Designing a minibinder against PhnA

The binder covers a surface rich in lysine and arginine on the PhnA protein from Verrucomicrobiae, where a helix lies beside loops and strands. All structures and outcomes here come from computational prediction, not measurement.

Target sequence: MAALQSFGKDLARRAKSKCELCERAGEKLRIFEVPPEQRDPDMGRCLLLCGRCYEQADEPRRFQPGEHWRVLAGMAWSEIPMVQVMAVRLLRRQQDTQAWAREALATLDLEEEMETLVTECV

Starting binder, 87 residues: MKTFKTAEELNEYIEIYEFNGENLYEVEEEPDTDENGEVIGKAFTLFIYDPDNKDEDGNPQFSGAYSFYSKTLEEALAFLKEYIESQ

A model of the two together, with the target as the first chain:
Amino acid sequence: MAALQSFGKDLARRAKSKCELCERAGEKLRIFEVPPEQRDPDMGRCLLLCGRCYEQADEPRRFQPGEHWRVLAGMAWSEIPMVQVMAVRLLRRQQDTQAWAREALATLDLEEEMETLVTECV
Amino acid sequence: MKTFKTAEELNEYIEIYEFNGENLYEVEEEPDTDENGEVIGKAFTLFIYDPDNKDEDGNPQFSGAYSFYSKTLEEALAFLKEYIESQ
């Protein structure tokens, strides 16, 4: 809890104060630990997310496929590993219902190490 | 419009003229970089903390706070003024 809060300013600097999935600015942002949960706090496993992205990424049952997530086609190319991991996971959740998600996934050529990270959790 | 050279100047201005009894606002500066990672100037981040969201020791928690990135301190101050007026 307290250890994650210590990452907040560094995460805001990395994100330039925008949601790291949907890029909304000027909103309250929350620190999201990318699953699976790590034993020790690790800023490299964290994202800074707006409330909408946080709630939908945090709980698969709350996830709502749709136009909000079209930005993930670009975010799947992020050089920030956990942005790429979550973008790919969320695109894969939508590939059965969203043609644009299937198309975005078809253009990706993930390295084996990144594929391992993506599939550690669904 | 008042101008500032550093985040320290803006923070002092905020404390003197717009401080509300708790230190709920903060501006930090950092090197601004382009897409190649090259430094192109300074950038600033304004943090606005929720006074009702504090940890066990009474410190404001970052998660759920507003943050606002800008290339000038004047933009950060303008955002803060608009936020205060909307409260």

At the start, the binder's first strand presents acidic side chains to target K9, R13 and K16, while binder loop 61–66 runs past target Q5, K28, L29 and I31. Each mutant is made from the best design so far, the current lead, and compared with it.

Would S67->A with F68->A, in the third strand, bind better or worse than the start? Worse, by prediction. Alanine cannot keep the hydrogen bond from S67 to target S17, a residue F68 only grazes. A backbone hydrogen bond between binder G64 and target L29 also disappears. Either mutation could be responsible.

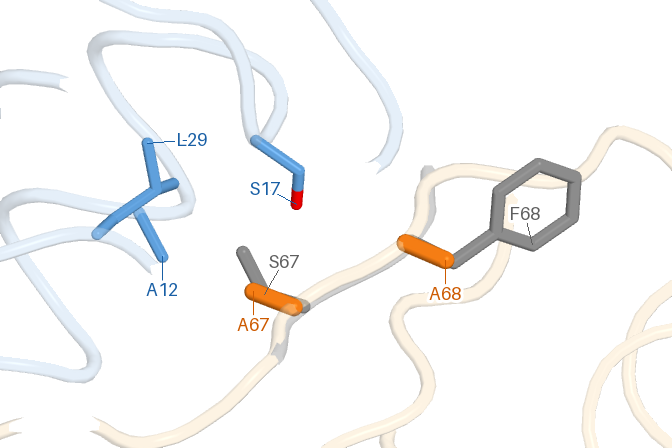
S67->A and F68->A, with old side chains gray, new ones orange, and target A12, S17 and L29 blue. The close-ups each come from a single predicted structure, whose polar contacts are dashed; some don't hold up in repeat predictions, and the text doesn't count them.

Would the loop mutant N23->S bind less well than the current lead? No, it is predicted to bind about as well. Neither side chain makes lasting contact with the target, and the mutation is not kept.

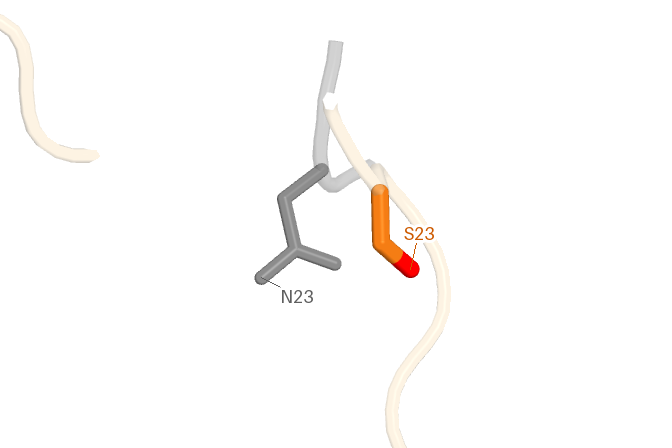
N23->S, with no target residue near enough to show.

How would F47->A in the second strand, with G64->D in the loop, affect affinity? Predicted affinity decreases. F47 had rested against target K9 and A12, and G64 had bonded to the backbone of target L29. The mutant cannot be placed reliably on the target, so the cause is uncertain.

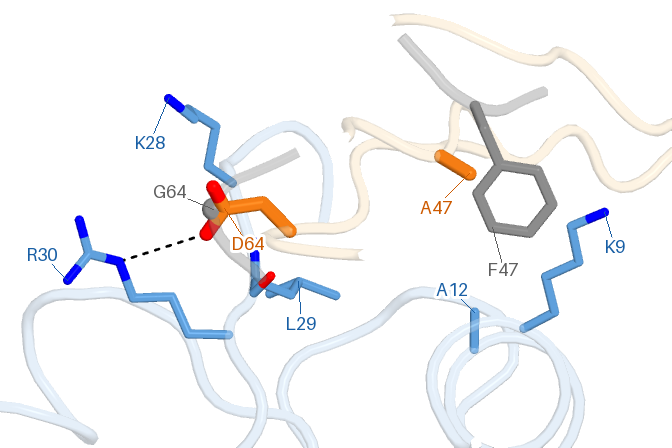
F47->A and G64->D with target K9, A12, K28, L29 and R30.

Would the loop mutant S63->D bind better or worse? It is predicted to bind better, and becomes the current lead. Aspartate preserves serine's hydrogen bonds with target Q5 and I31, and adds packing and a salt bridge with target R30. This charge pairing plausibly outweighs the salt bridge lost between binder D32 and target K16.

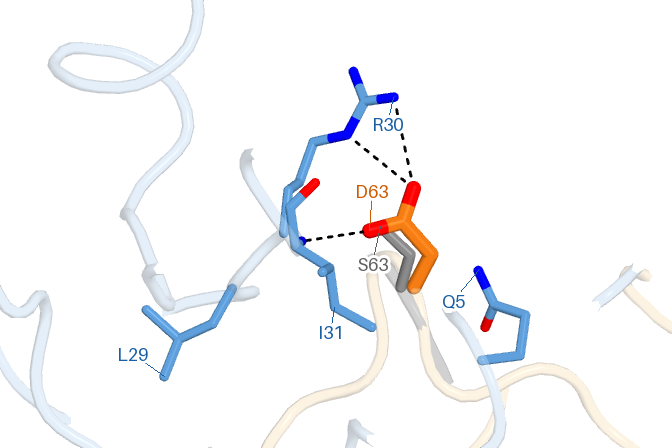
S63->D with target Q5, L29, R30 and I31.

Would F47->T with the loop mutation Y66->Q bind less well? No, the prediction is better binding, and both are carried forward. Threonine only brushes target K9, and glutamine keeps tyrosine's contact with target K28 but not G26 or E27. Elsewhere, binder E26 and F62 settle against target K9, and binder S67 against target S17. The smaller side chains may let their neighbours fit more closely, though neither can be credited alone.

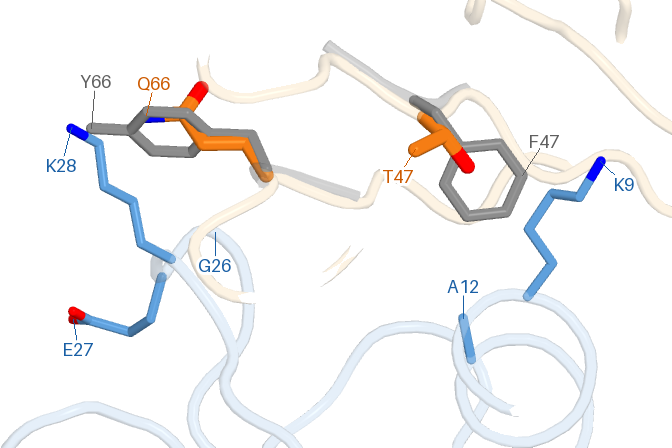
F47->T and Y66->Q with target K9, A12, G26, E27 and K28.

What would D63->F with Q66->D do to affinity? Computed affinity falls sharply. D66 forms a salt bridge with target K28, but F63 gives up the one with target R30 and the hydrogen bond to target I31. The loop also loses backbone bonds from F62 to target Q5 and from G64 to target L29.

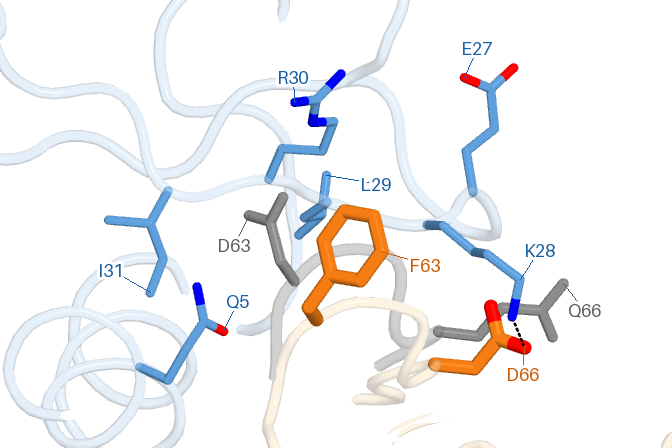
D63->F and Q66->D with target Q5, K28, L29, R30 and I31.

Would D63->F alone bind better or worse? Worse, in the model. The links to target R30 and I31 vanish again, and binder G64 and A65 both lose their backbone bonds to target L29. The drop is smaller than for the double mutant, suggesting that D66 adds a cost there despite its salt bridge.

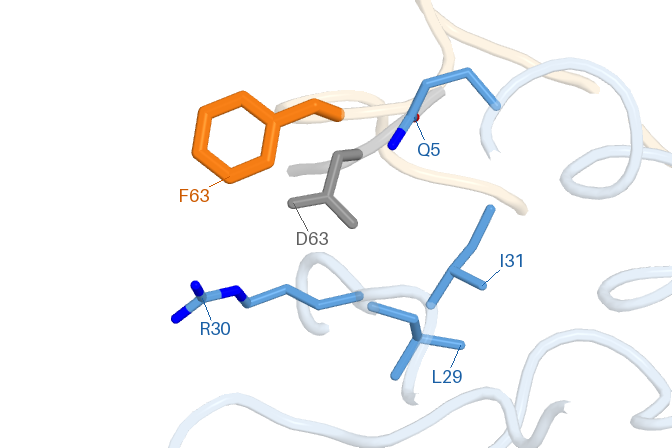
D63->F with target Q5, L29, R30 and I31.

Would Q66->D with F68->H bind less well? Yes, weaker binding is expected. D66 pairs with target K28 and the H68 backbone bonds to target S17, but binder F62 leaves target K9 and binder A65 loses its bond to target L29. The new polar contacts may not make up for a less well seated loop.

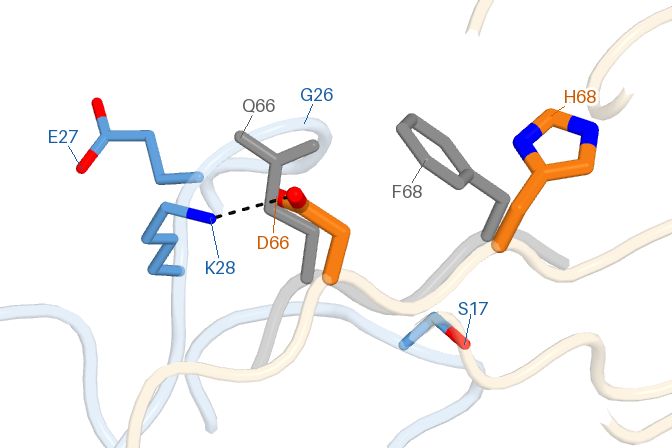
Q66->D and F68->H with target S17, G26, E27 and K28.

How would the loop mutations Q61->E and Q66->D change affinity? Predicted affinity drops steeply. Position 61 stays against target Q5 and D66 pairs with target K28, while the same F62 and A65 contacts are lost. Binder D32 and T33 gain links to target K16, so the contacts do not readily explain so large a fall.

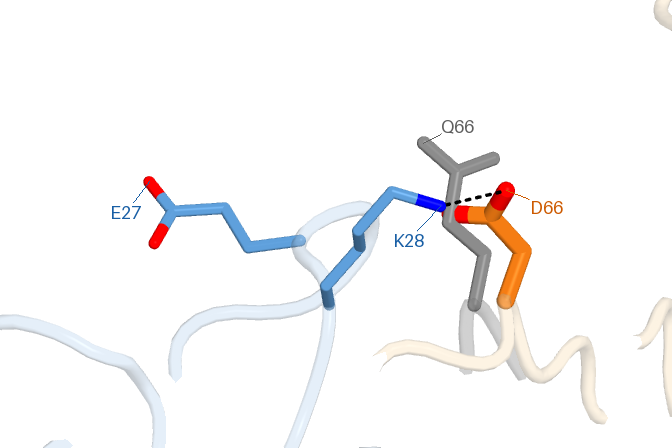
Q66->D with target E27 and K28.

Would A65->I in the loop, with F68->E, bind better or worse? Far worse, by prediction. I65 keeps the backbone bond to target L29, and E68 merely skims target S17 and G26. Binder S67 and Y69 lose contacts with target S17, and binder E26 its packing against target K9. Added bulk or added charge may displace the third strand.

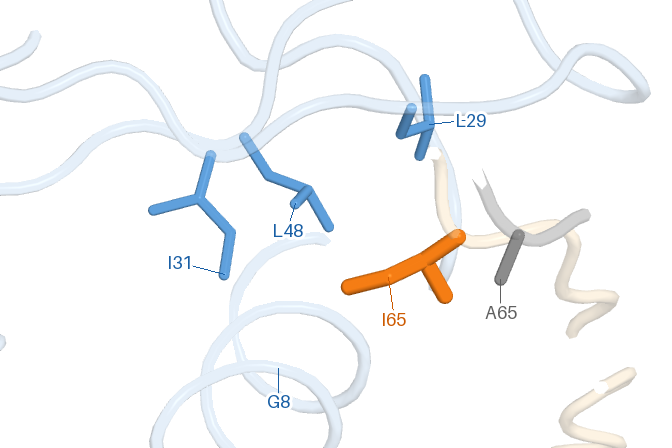
A65->I with target G8, L29, I31 and L48.

Would the loop mutant with Q61->Y and F62->N bind less well? Yes, it is predicted to bind much less well. Y61 still lies against target Q5. However, F62 had touched target G8, K9, A12, I31 and L48, and of these asparagine reaches only G8. Losing an aromatic ring from this largely nonpolar patch is the likely cost, although the pair does not isolate it.

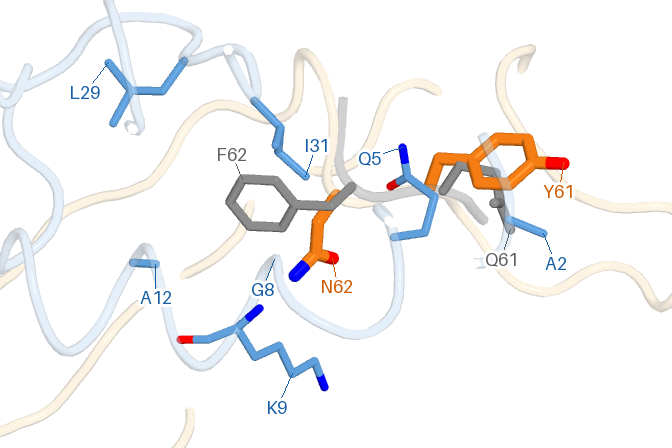
Q61->Y and F62->N with target Q5, G8, K9, A12 and I31.

What effect would F68->H alone have on affinity? Modelled affinity decreases. Both rings scarcely reach target S17, but binder E28 loses its salt bridge with target R13. The effect may be indirect, with phenylalanine helping to hold the binder's strands in place.

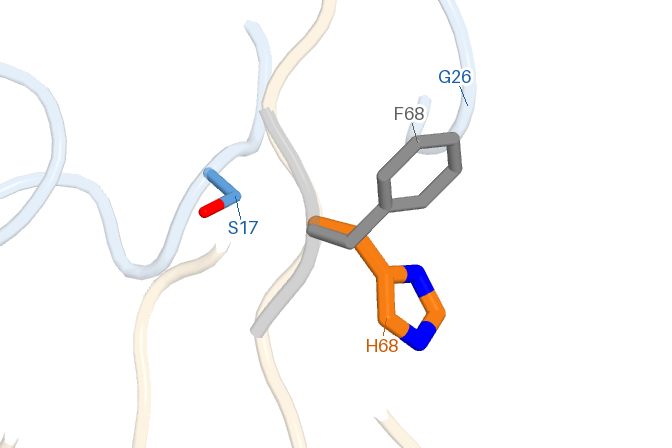
F68->H with target S17 and G26.

Would E26->D in the first strand, with D63->M, bind better or worse? The prediction is far worse, with no dependable bound structure. E26 had formed a salt bridge with target K9, and D63 with target R30. Shortening one acid and removing the other could compromise both.

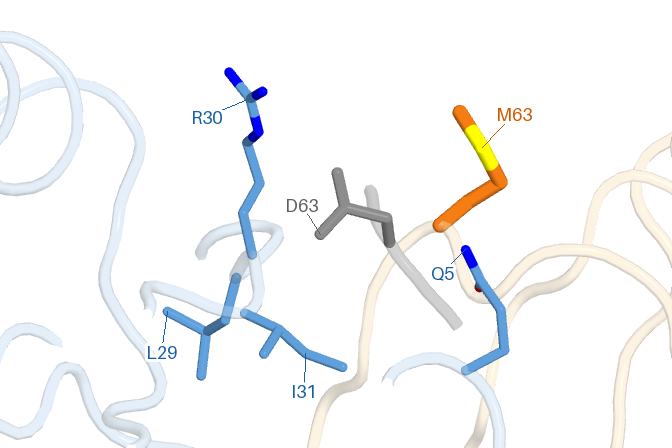
D63->M with target Q5, L29, R30 and I31.

Would D63->Q bind less well? Yes, according to the prediction. Glutamine retains the hydrogen bonds with target Q5 and I31 and still lies against target R30, but cannot form the salt bridge. This suggests that the negative charge itself matters in the current lead.

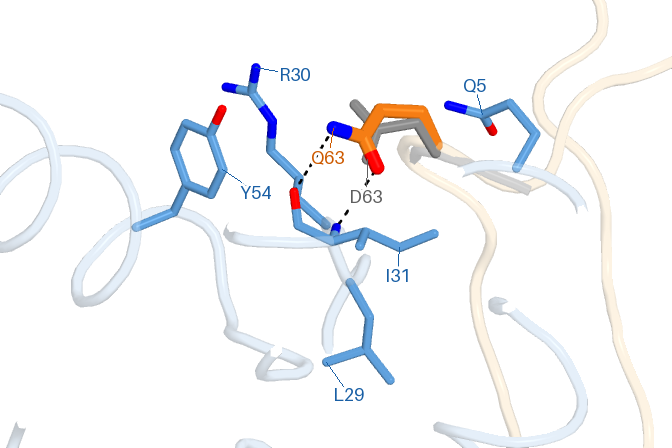
D63->Q with target Q5, L29, R30, I31 and Y54.

How would T47->F with Q66->D affect affinity? Predicted affinity increases, and this mutant becomes the current lead. The restored ring lies against target K9 and R13, whose long side chains offer nonpolar surface, and D66 adds a salt bridge with target K28. Binder Y49 and N53 gain hydrogen bonds to target K9 and Q5 respectively, though some contacts go, including the salt bridge from binder E30 to target R13. Every D66 mutant with T47 had fared worse, so the value of D66 may depend on its context, or F47 may supply the gain.

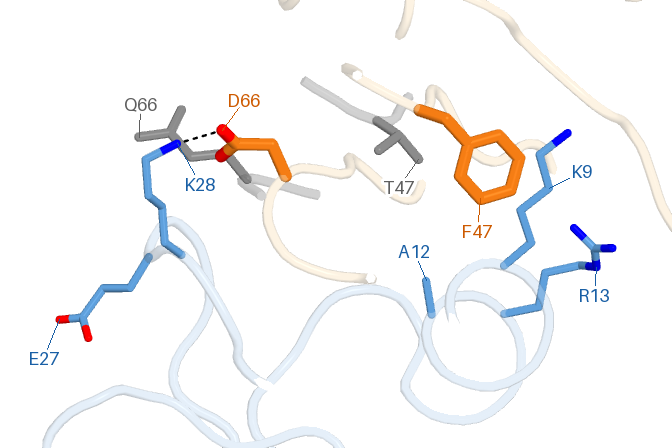
T47->F and Q66->D with target K9, A12, R13, E27 and K28.

Would Q61->Y alone bind better or worse? Neither: predicted binding is about the same, and the current lead stays. Tyrosine rests against target Q5 as glutamine does. This tolerance points to F62->N as the costly part of the earlier pair, though the background differs.

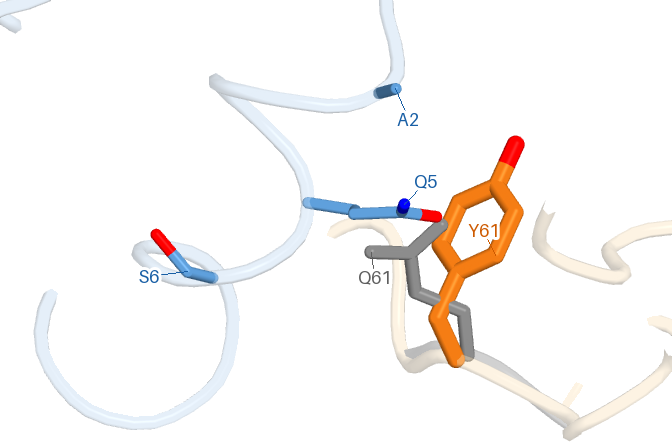
Q61->Y with target A2, Q5 and S6.

Would D63->F with F68->H bind less well? Yes, computed binding is weaker. Here D63 touches only target Q5, while F63 also reaches target L4 and I31. H68 keeps the backbone bond to target S17, and binder N53 loses its bond to target Q5. These contacts explain little, but each mutation was also unfavorable alone.

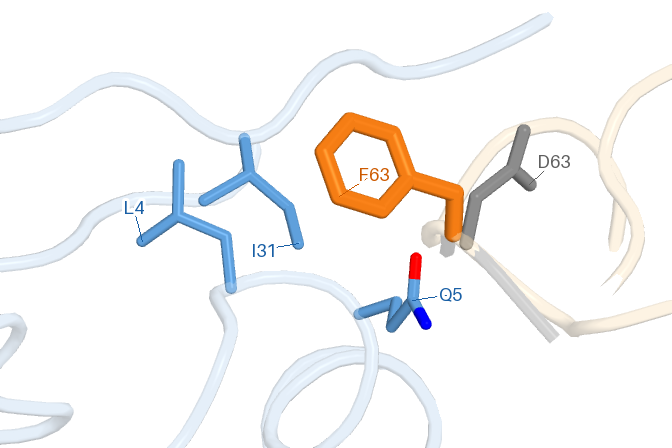
D63->F with target L4, Q5 and I31.

The best design overall comes from T47->F with Q66->D. Its net changes are S63->D and Y66->D, and it is predicted to bind far better than the start, with a confidently modelled interface.

Final sequence: MKTFKTAEELNEYIEIYEFNGENLYEVEEEPDTDENGEVIGKAFTLFIYDPDNKDEDGNPQFDGADSFYSKTLEEALAFLKEYIESQ

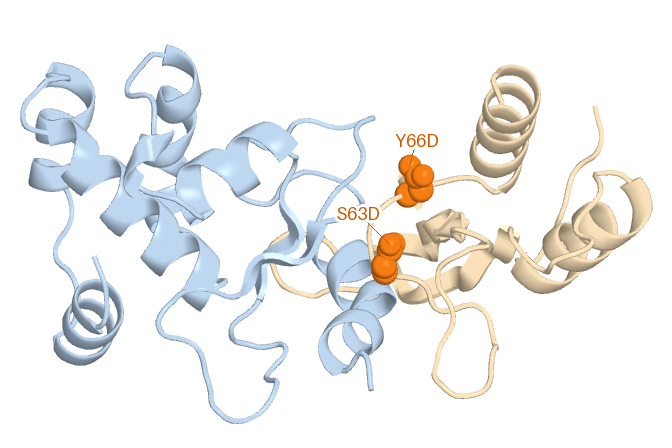
The final complex, with the target pale blue, the binder pale orange and the side chains that differ from the start as orange spheres.

The predictions favor a binder that meets this basic surface with well placed acids and aromatic rings. Binder E26 and E28 pair with target K9, E28 also with target R13, and binder D66 with target K28. Binder F62 covers target G8, K9 and A12, while F47 lies against target K9 and R13. Positions 47 and 66 are best judged together, since threonine with glutamine also does well. At 63, aspartate is preferred to serine, glutamine and phenylalanine, although its salt bridge with target R30 is absent from the final model.

The predictions also favor keeping binder A65, whose backbone bonds to target L29, and S67, F68 and Y69 beside target S17. Binder position 23 tolerates serine and position 61 tyrosine. The changes to avoid are a small polar residue at 62, replacement of F68, and acids added simply because the target is basic: mutants carrying E61, D64 or E68 all have weaker predicted binding, though each carries a second mutation.